# Nanobody swaps against a *Brevundimonas* helix-turn-helix regulator

The target is a helix-turn-helix transcriptional regulator from *Brevundimonas*, possibly one domain of a longer protein; this family typically binds DNA. The site discussed here poses a mixed chemical problem. Nonpolar side chains (A37, V38, L40, M98) sit close to acidic ones (E48, E79, E80), and loops at G39, G82 and K99 to A100 offer backbone polar groups. A binder has to cover the greasy part without stranding charge, and satisfy the acids without adding more negative charge beside them.

The binder is a nanobody (VHH). Residues are numbered straight along each chain as shown, not by an antibody scheme.

Target: MYAKMITPTRHCQYGVFTWEHTVPTITPLQVKLARTAVGLGVRELAQEAGVAPSTIQRFESGRGDMQSRTLDKVQQALEESGVIFIPADASGGPGVRMKA

Starting nanobody: QVQLQESGGGLVQAGGSLRLSCAGSGRWSSVIRVAWFRQAPGKEREFVSSIWLFSGKTVYRDSVKGRFTIARDNAANAVYLQMNSLKPEDTAVYYCAARLLGSSDWYWGQGTQVTVSS

A model of the two together, with the target as the first chain:
Amino acid sequence: MYAKMITPTRHCQYGVFTWEHTVPTITPLQVKLARTAVGLGVRELAQEAGVAPSTIQRFESGRGDMQSRTLDKVQQALEESGVIFIPADASGGPGVRMKA
Amino acid sequence: QVQLQESGGGLVQAGGSLRLSCAGSGRWSSVIRVAWFRQAPGKEREFVSSIWLFSGKTVYRDSVKGRFTIARDNAANAVYLQMNSLKPEDTAVYYCAARLLGSSDWYWGQGTQVTVSS
């Protein structure tokens, strides 16, 4: 079972190691793959997520970042449609799969 | 290809209830979303409700919220629309529609008539 992975970022400050816990953000490719898998066009996904369609269009084309709060809404809408996001790891790049 | 069979339509007095059923066959395992649409004479077909089969998430048209409930029965390959507090304005042919994984096209049933008398 895949869960949302936390990839800790290690940094050193004044000779002491600390960890920052970050959650990998989903990528433009993952959004496009996910919405295509569940049959949502850009406008339909925007409606489901409560965001502007142009925000999704710019994100998918690589022409703009999405605020984390906005991207969370898009991710949640896709997860509620049955998508699981898979972060990149040593064995492969990022992906999507469907809930059973 | 998926095949859909609607049932449960009929004539009911205002304030009454009906339960519509949408039974699926064929490639049902590929269906990700089922929706009900309705069309009154002389009007365009309009969205009523949908359910995402993997998550169970439901969506309702505003005018039916609180009166209609969509539910799934995955073991029976079926989706139901419980319609309560029916109004004459709900009179229409109700269509079940399904979307399959990887497609934005709807596969349609033949429709079932719901008539609400005052």
């Amino acid at each position: 079972m895949y869960a949302k992975m936390i990839t800790p970022t290690r940094h050193c400050q004044y000779g002491v190691f600390t960890w920052e816990h970050t959650v990998p953000t989903i990528t433009p490719l993952q959004v496009k793959l996910a919405r295509t898998a569940v049959g949502l066009g850009v406008r339909e996904l925007a409606q489901e997520a409560g965001v502007a369609p142009s925000t999704i269009q710019r994100f998918e084309s690589g022409r703009g970042d999405m605020q984390s709060r906005t991207l969370d809404k898009v991710q949640q809408a896709l997860e509620e449609s049955g998508v699981i996001f898979i972060p990149a790891d040593a064995s492969g790049g990022p992906g999507v799969r469907m809930k059973a | 290809q998926v095949q859909l069979q609607e049932s449960g339509g009929g004539l009911v007095q205002a304030g009454g209830s009906l339960r519509l059923s949408c039974a699926g066959s064929g490639r049902w395992s590929s269906v990700i979303r089922v929706a009900w649409f309705r069309q009154a004479p002389g009007k365009e077909r309009e969205f009523v409700s949908s359910i995402w089969l993997f998550s169970g998430k439901t969506v309702y048209r505003d005018s039916v919220k609180g009166r209609f409930t969509i539910a799934r029965d995955n073991a029976a390959n079926a989706v139901y629309l419980q319609m309560n507090s029916l109004k004459p304005e709900d009179t229409a042919v109700y269509y079940c529609a399904a979307r399959l994984l990887g497609s934005s096209d709807w596969y349609w049933g033949q429709g079932t008539q719901v008539t609400v008398s005052s």

Nothing here is measured: the structures are modelled, and each effect is the difference between a structure prediction model's interface scores for two designs. Each design is compared with the baseline, meaning the best design so far. At the outset the model cannot place the starting nanobody with confidence, so its residues have no contacts that can be trusted.

## S103T

S103 sits in CDR3 of the binder. The swap to threonine keeps the hydroxyl and adds a methyl group. With no reliable placement, there is no old contact to describe.

The calculation disfavors S103T, and the baseline keeps S103. The new pose is no firmer than the old one, so the contacts don't explain the loss.

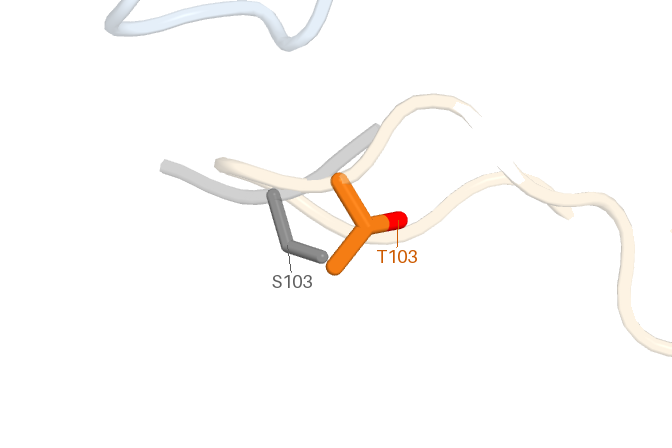
Close-up of S103T, with the old side chain in gray and the new one in orange; no residue of the target, which would be blue, is close enough to be drawn. Each close-up shows one of several predicted models, with close polar atoms joined by dashes; some don't hold up in repeat predictions, and the text doesn't count them.

## R33A + K57L + V59I

This design changes three binder positions: R33 in CDR1, and K57 and V59 in CDR2. Two positive charges disappear, while V59I only enlarges a nonpolar side chain. None of the three has a dependable contact beforehand.

Together the swaps are predicted to be harmful, and none is kept. The variant also lacks a trustworthy pose. Losing two positive charges near an acidic surface is a plausible reason, but the design cannot say which swap matters.

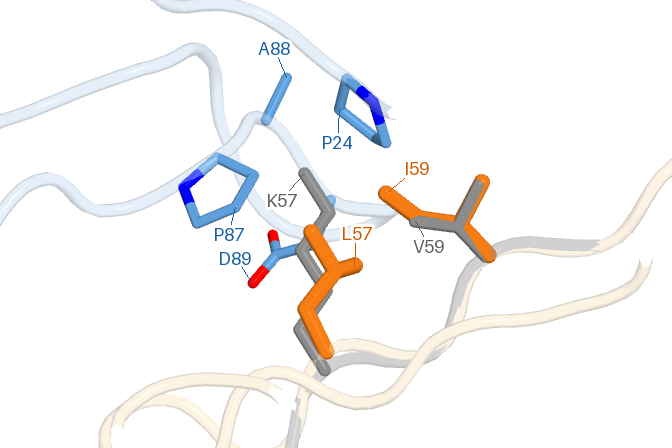
Close-up of K57L and V59I, with the old binder laid onto the new pose and the target's P24, P87, A88 and D89 drawn.

## I32V + R33I

Both swaps are in CDR1. I32V trims a nonpolar side chain slightly, and R33I replaces a positive charge with a nonpolar group. The baseline still offers no secure contacts at either position.

The pair is a predicted loss, so I32 and R33 stay. No confident placement emerges for V32 or I33. The loss of charge at R33 may contribute, since the site is acidic, but the two effects are not separated.

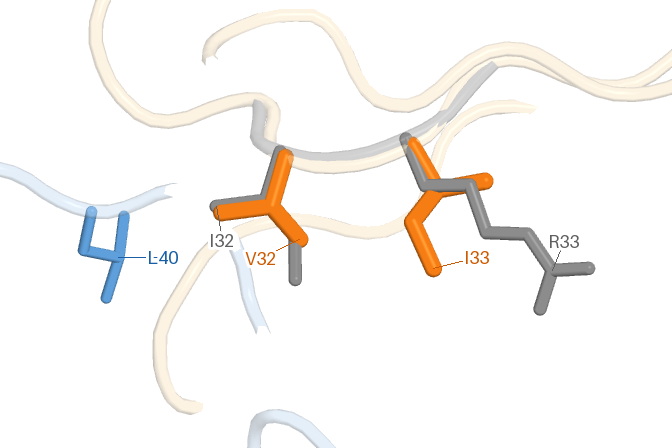
Close-up of I32V and R33I, with the old binder laid onto the new pose and the target's L40 drawn.

## W52T

W52 is a large aromatic residue in CDR2, and threonine is much smaller and more polar. What W52 touches in the baseline is not yet settled.

W52T is predicted to be damaging, and the tryptophan remains. T52 has no reliable contacts either. The likely reason is the lost nonpolar, aromatic surface, which a site containing V38 and L40 could use.

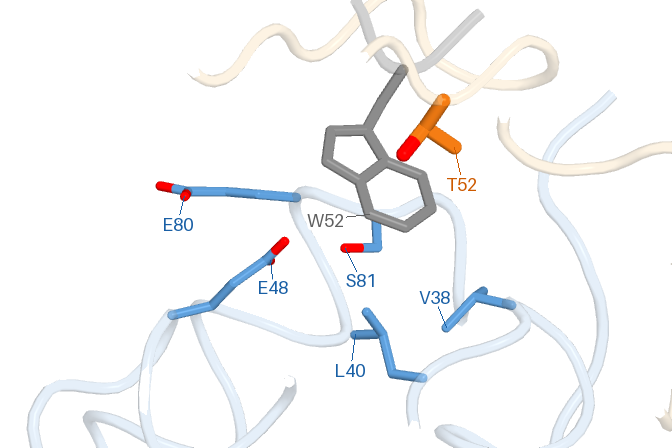
Close-up of W52T, with the target's V38, L40, E48, E80 and S81 drawn.

## K57H + S103T

Here the CDR2 lysine K57 becomes histidine, which is less reliably charged, and S103T returns in CDR3. Neither original residue has a contact the model supports firmly.

The calculation disfavors this pair as well, and the baseline is unchanged. The pose stays uncertain. S103T also loses alone, so the result says little about K57H by itself.

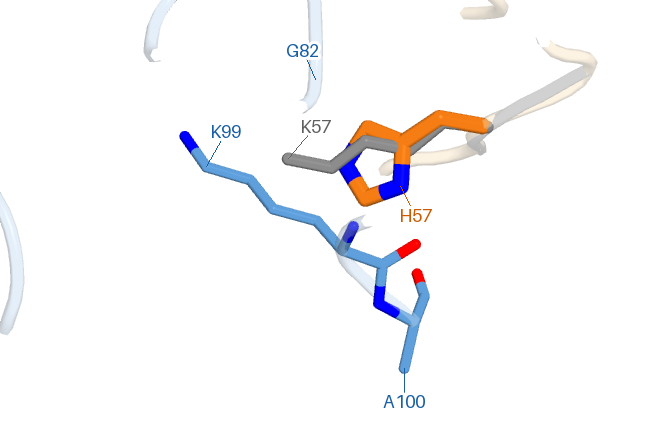
Close-up of K57H, with the old binder laid onto the new pose and the target's G82, K99 and A100 drawn.

## I32Y

This swap exchanges the compact, nonpolar I32 of CDR1 for a larger aromatic residue carrying a hydroxyl. The old contacts are again undefined.

I32Y is predicted to destabilize the complex, so isoleucine stays. Y32 gains no confident contact. Its extra size and polarity may suit this position poorly, though without a firm pose that is only a guess.

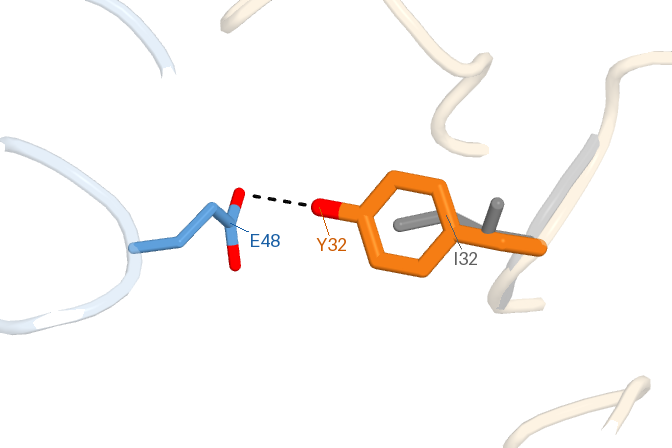
Close-up of I32Y, with the old binder laid onto the new pose and the target's E48 drawn.

## S55T

S55 is in CDR2. Threonine retains the hydroxyl and adds one methyl group, a small change at a position with no dependable contact so far.

S55T is favored by the calculation, and T55 joins the baseline. The model now proposes a usable pose, in which the T55 side chain hydrogen-bonds to the backbone of the target's E80 and packs against E80 and K99. The added methyl probably helps with the packing, while the hydroxyl serves the polar contact.

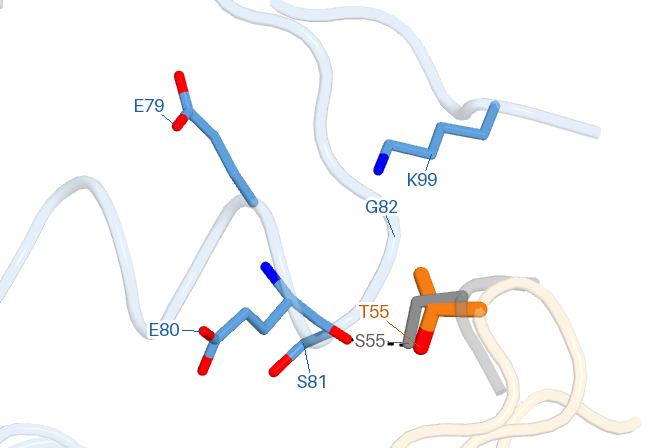
Close-up of S55T, with the target's E79, E80, S81, G82 and K99 drawn.

## S30E + W52F

With a pose in hand, old contacts can be read. S30 in CDR1 has no steady contact with the target, whereas W52 in CDR2 lies against the target's V38, L40 and S81. The design adds a negative charge at 30 and a smaller aromatic ring at 52.

Together they bring a large predicted loss, and neither is carried forward. The confident pose disappears. Less nonpolar surface at 52 and a new acid facing an acidic target are both reasonable suspects, but they arrive together.

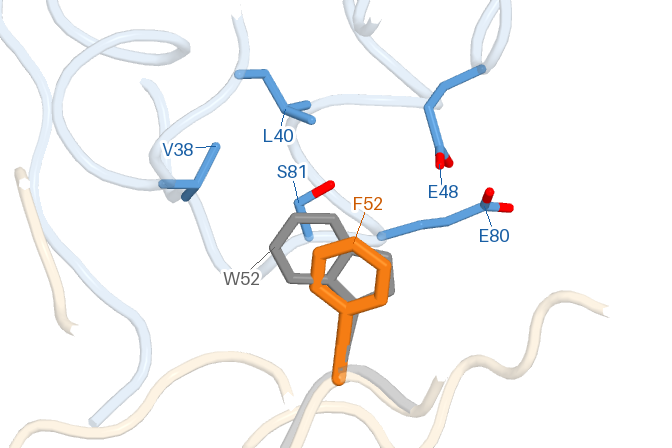
Close-up of W52F, with the variant laid onto the earlier design's pose and the target's V38, L40, E48, E80 and S81 drawn.

## S103E

S103 in CDR3 makes only slight contact with the target's T36 and G39. Glutamate is longer and negatively charged.

Alone, in this baseline, S103E is predicted to be strongly destabilizing, and S103 stays. The model no longer finds a confident pose. Such weak starting contacts do not account for so large a drop.

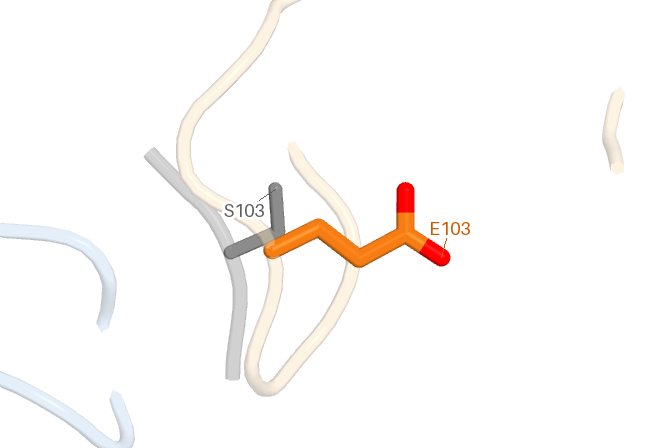
Close-up of S103E, with the variant laid onto the earlier design's pose; no target residue is close enough to be drawn.

## I32V + R99K + S103E

I32 packs against the target's V38. In CDR3, R99 hydrogen-bonds through its side chain to the backbone of G39 and forms a salt bridge with the target's E44, while S103 grazes T36 and G39. This design trims I32, exchanges one positive residue for another at 99, and puts glutamate at 103.

The combination is predicted to be harmless, with essentially no net change, and the baseline stays as it was. V32 still packs on V38. K99 keeps the G39 backbone bond and packs there, but loses the E44 salt bridge; E103 meets G39 only lightly. Elsewhere, F54 gains G82 and L101 gains A37, while S104 loses G39. These mixed gains and losses may offset one another.

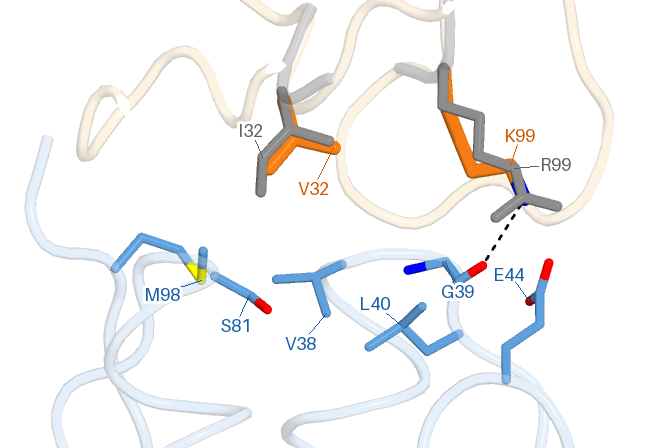
Close-up of R99K and I32V, with the target's V38, G39, L40, E44, S81 and M98 drawn.

## R99K

This is the CDR3 lysine swap in isolation. R99 starts with the same side-chain bond to the G39 backbone and the same salt bridge to the target's E44.

R99K is predicted to be tolerated, with about equal standing, and R99 remains in the baseline. K99 keeps the G39 bond and packs on that glycine, but gives up E44. L101 picks up A37 as S104 leaves G39. Keeping a positive, hydrogen-bonding side chain probably explains the tolerance.

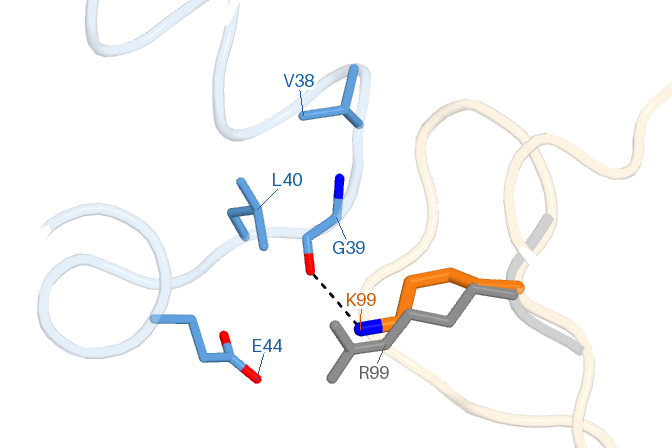
Close-up of R99K, with the target's V38, G39, L40 and E44 drawn.

## I32T + S103G

I32 covers the target's V38, and S103 has its slight contacts with T36 and G39. Threonine is more polar than isoleucine, and glycine removes the serine side chain altogether.

The calculation strongly disfavors the pair, and both original residues stay. No confident contacts survive. Putting a polar group against nonpolar V38 is a likely cost, although S103G could also contribute.

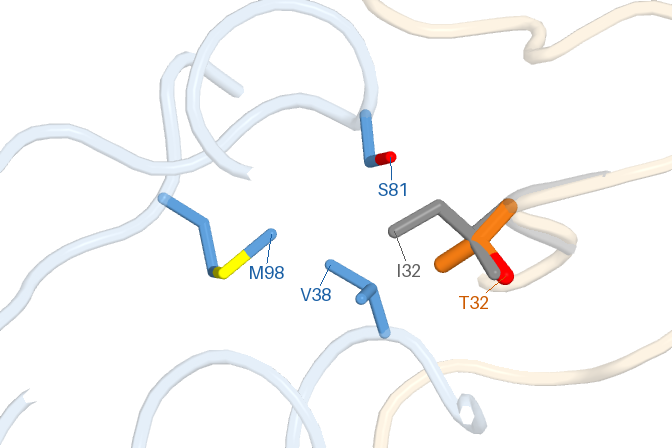
Close-up of I32T, with the variant laid onto the earlier design's pose and the target's V38, S81 and M98 drawn.

## F54R + R99K + L101V

F54 in CDR2 packs on the target's M98 and A100, R99 holds the G39 backbone and E44, and L101 packs on M98. The design swaps an aromatic residue for a positive one, repeats R99K, and shortens a nonpolar side chain.

The set is predicted to be advantageous, and all three swaps enter the baseline. R54 hydrogen-bonds through its side chain to the backbone of the target's K99 and packs on K99 and A100. K99 of the binder keeps G39 without E44, V101 only lightly meets A37 and M98, and S104 loses G39. Because R99K alone is neutral, the gain probably involves F54R, L101V or both; R54's new polar contact is one candidate.

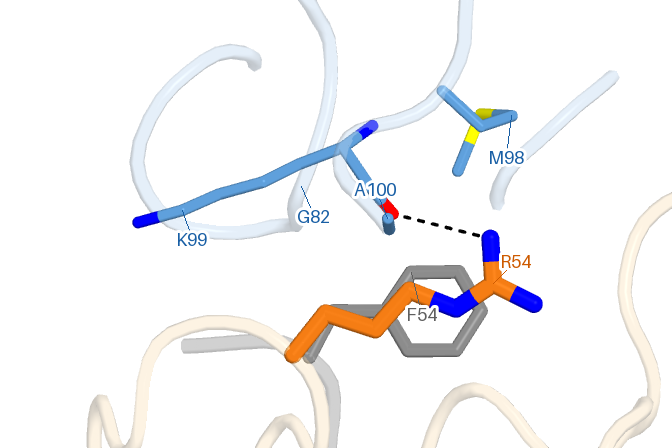
Close-up of F54R, with the target's G82, M98, K99 and A100 drawn.

## L100P + S103E

Both positions are in CDR3. L100 has no steady target contact, and S103 meets G39 only slightly. Proline restricts the backbone, while glutamate brings back the charge tried earlier at 103.

The calculation favors the pair, and P100 and E103 join the baseline. Yet their listed contacts hardly change: P100 still has none, and E103 touches G39 as lightly as S103 did. Proline might help by limiting loop flexibility, but the contacts do not show it, and the credit cannot be divided.

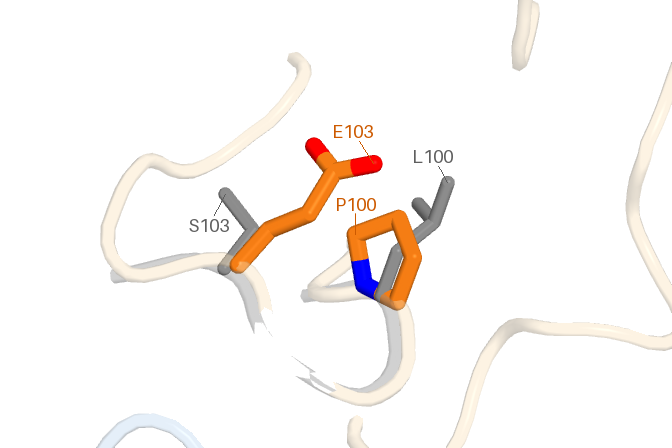
Close-up of S103E and L100P; no target residue is close enough to be drawn.

## I32V + R54P + K57Y

I32 now packs on the target's V38 and M98. R54 bonds to the K99 backbone and packs on A100, and K57 packs on E80 while forming a salt bridge with it. The design trims the first and removes the positive charge from the other two.

This is a large predicted loss, and all three original residues remain. The confident pose vanishes. Losing R54's hydrogen bond and K57's salt bridge is a sensible explanation, though the shares are unknown.

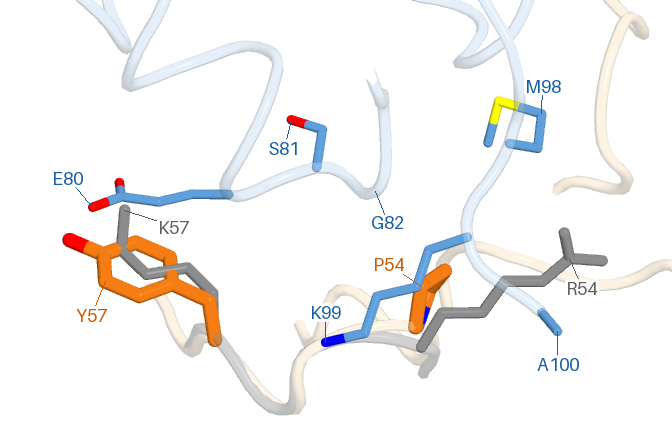
Close-up of K57Y and R54P, with the variant laid onto the earlier design's pose and the target's E80, S81, G82, M98, K99 and A100 drawn.

## T55E

T55 hydrogen-bonds through its side chain to the backbone of the target's E80 and packs on that residue. Glutamate is larger and negatively charged.

T55E is predicted to be severely damaging, and T55 stays. No confident pose remains. Repulsion between the new acid and E80 is the likely reason.

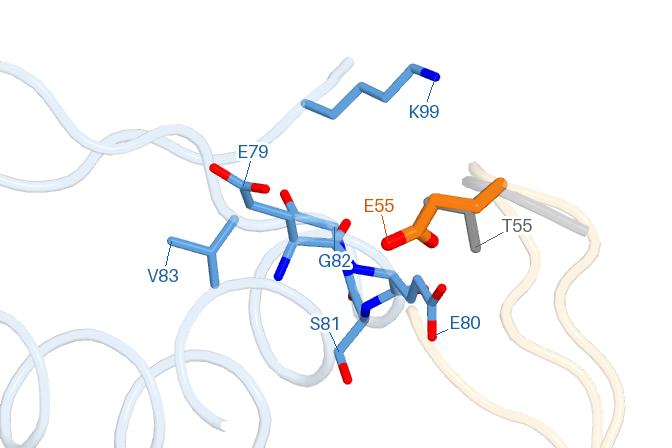
Close-up of T55E, with the variant laid onto the earlier design's pose and the target's E79, E80, S81, G82, V83 and K99 drawn.

## The overall best, and what this target wants

The best design is the baseline that survives T55E. It carries R54, T55, K99, P100, V101 and E103, and is predicted to be far better than the starting nanobody, with a moderately confident interface.

Final nanobody: QVQLQESGGGLVQAGGSLRLSCAGSGRWSSVIRVAWFRQAPGKEREFVSSIWLRTGKTVYRDSVKGRFTIARDNAANAVYLQMNSLKPEDTAVYYCAAKPVGESDWYWGQGTQVTVSS

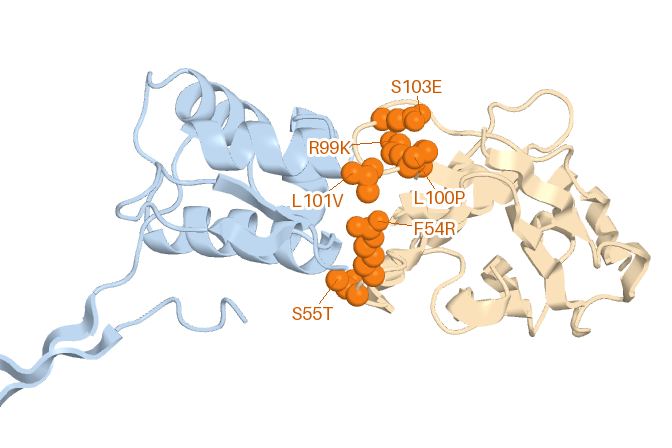
The whole final complex, with the target in pale blue, the binder in pale orange, and the side chains that differ from the start as orange spheres.

The predictions favor a nonpolar center with polar and positive contacts around it. At 52, tryptophan covers the target's V38, L40 and S81; threonine loses alone, and phenylalanine loses alongside S30E. At 32, a compact nonpolar residue suits V38 and M98. Tyrosine loses alone and threonine loses in company, while valine is tolerated in one combination but appears in two losing ones.

Positive charge suits the acidic surroundings. R33 forms a salt bridge with E48 and K57 with E80 in the final model, and every design that replaces either one loses, though always with other swaps present. At 99, arginine and lysine are about equal, and both hold the G39 backbone. R54 reaches the backbone of the target's K99, but its benefit is never isolated.

Position 55 gives the clearest lesson: a small hydroxyl residue, threonine over serine, fits beside E80, and an acid there is to be avoided. G102 adds a backbone-to-backbone hydrogen bond with A37, and no design tests it. Position 103 depends on context, since glutamate loses badly alone yet appears in a favored pair with L100P. It is best judged together with the rest of CDR3.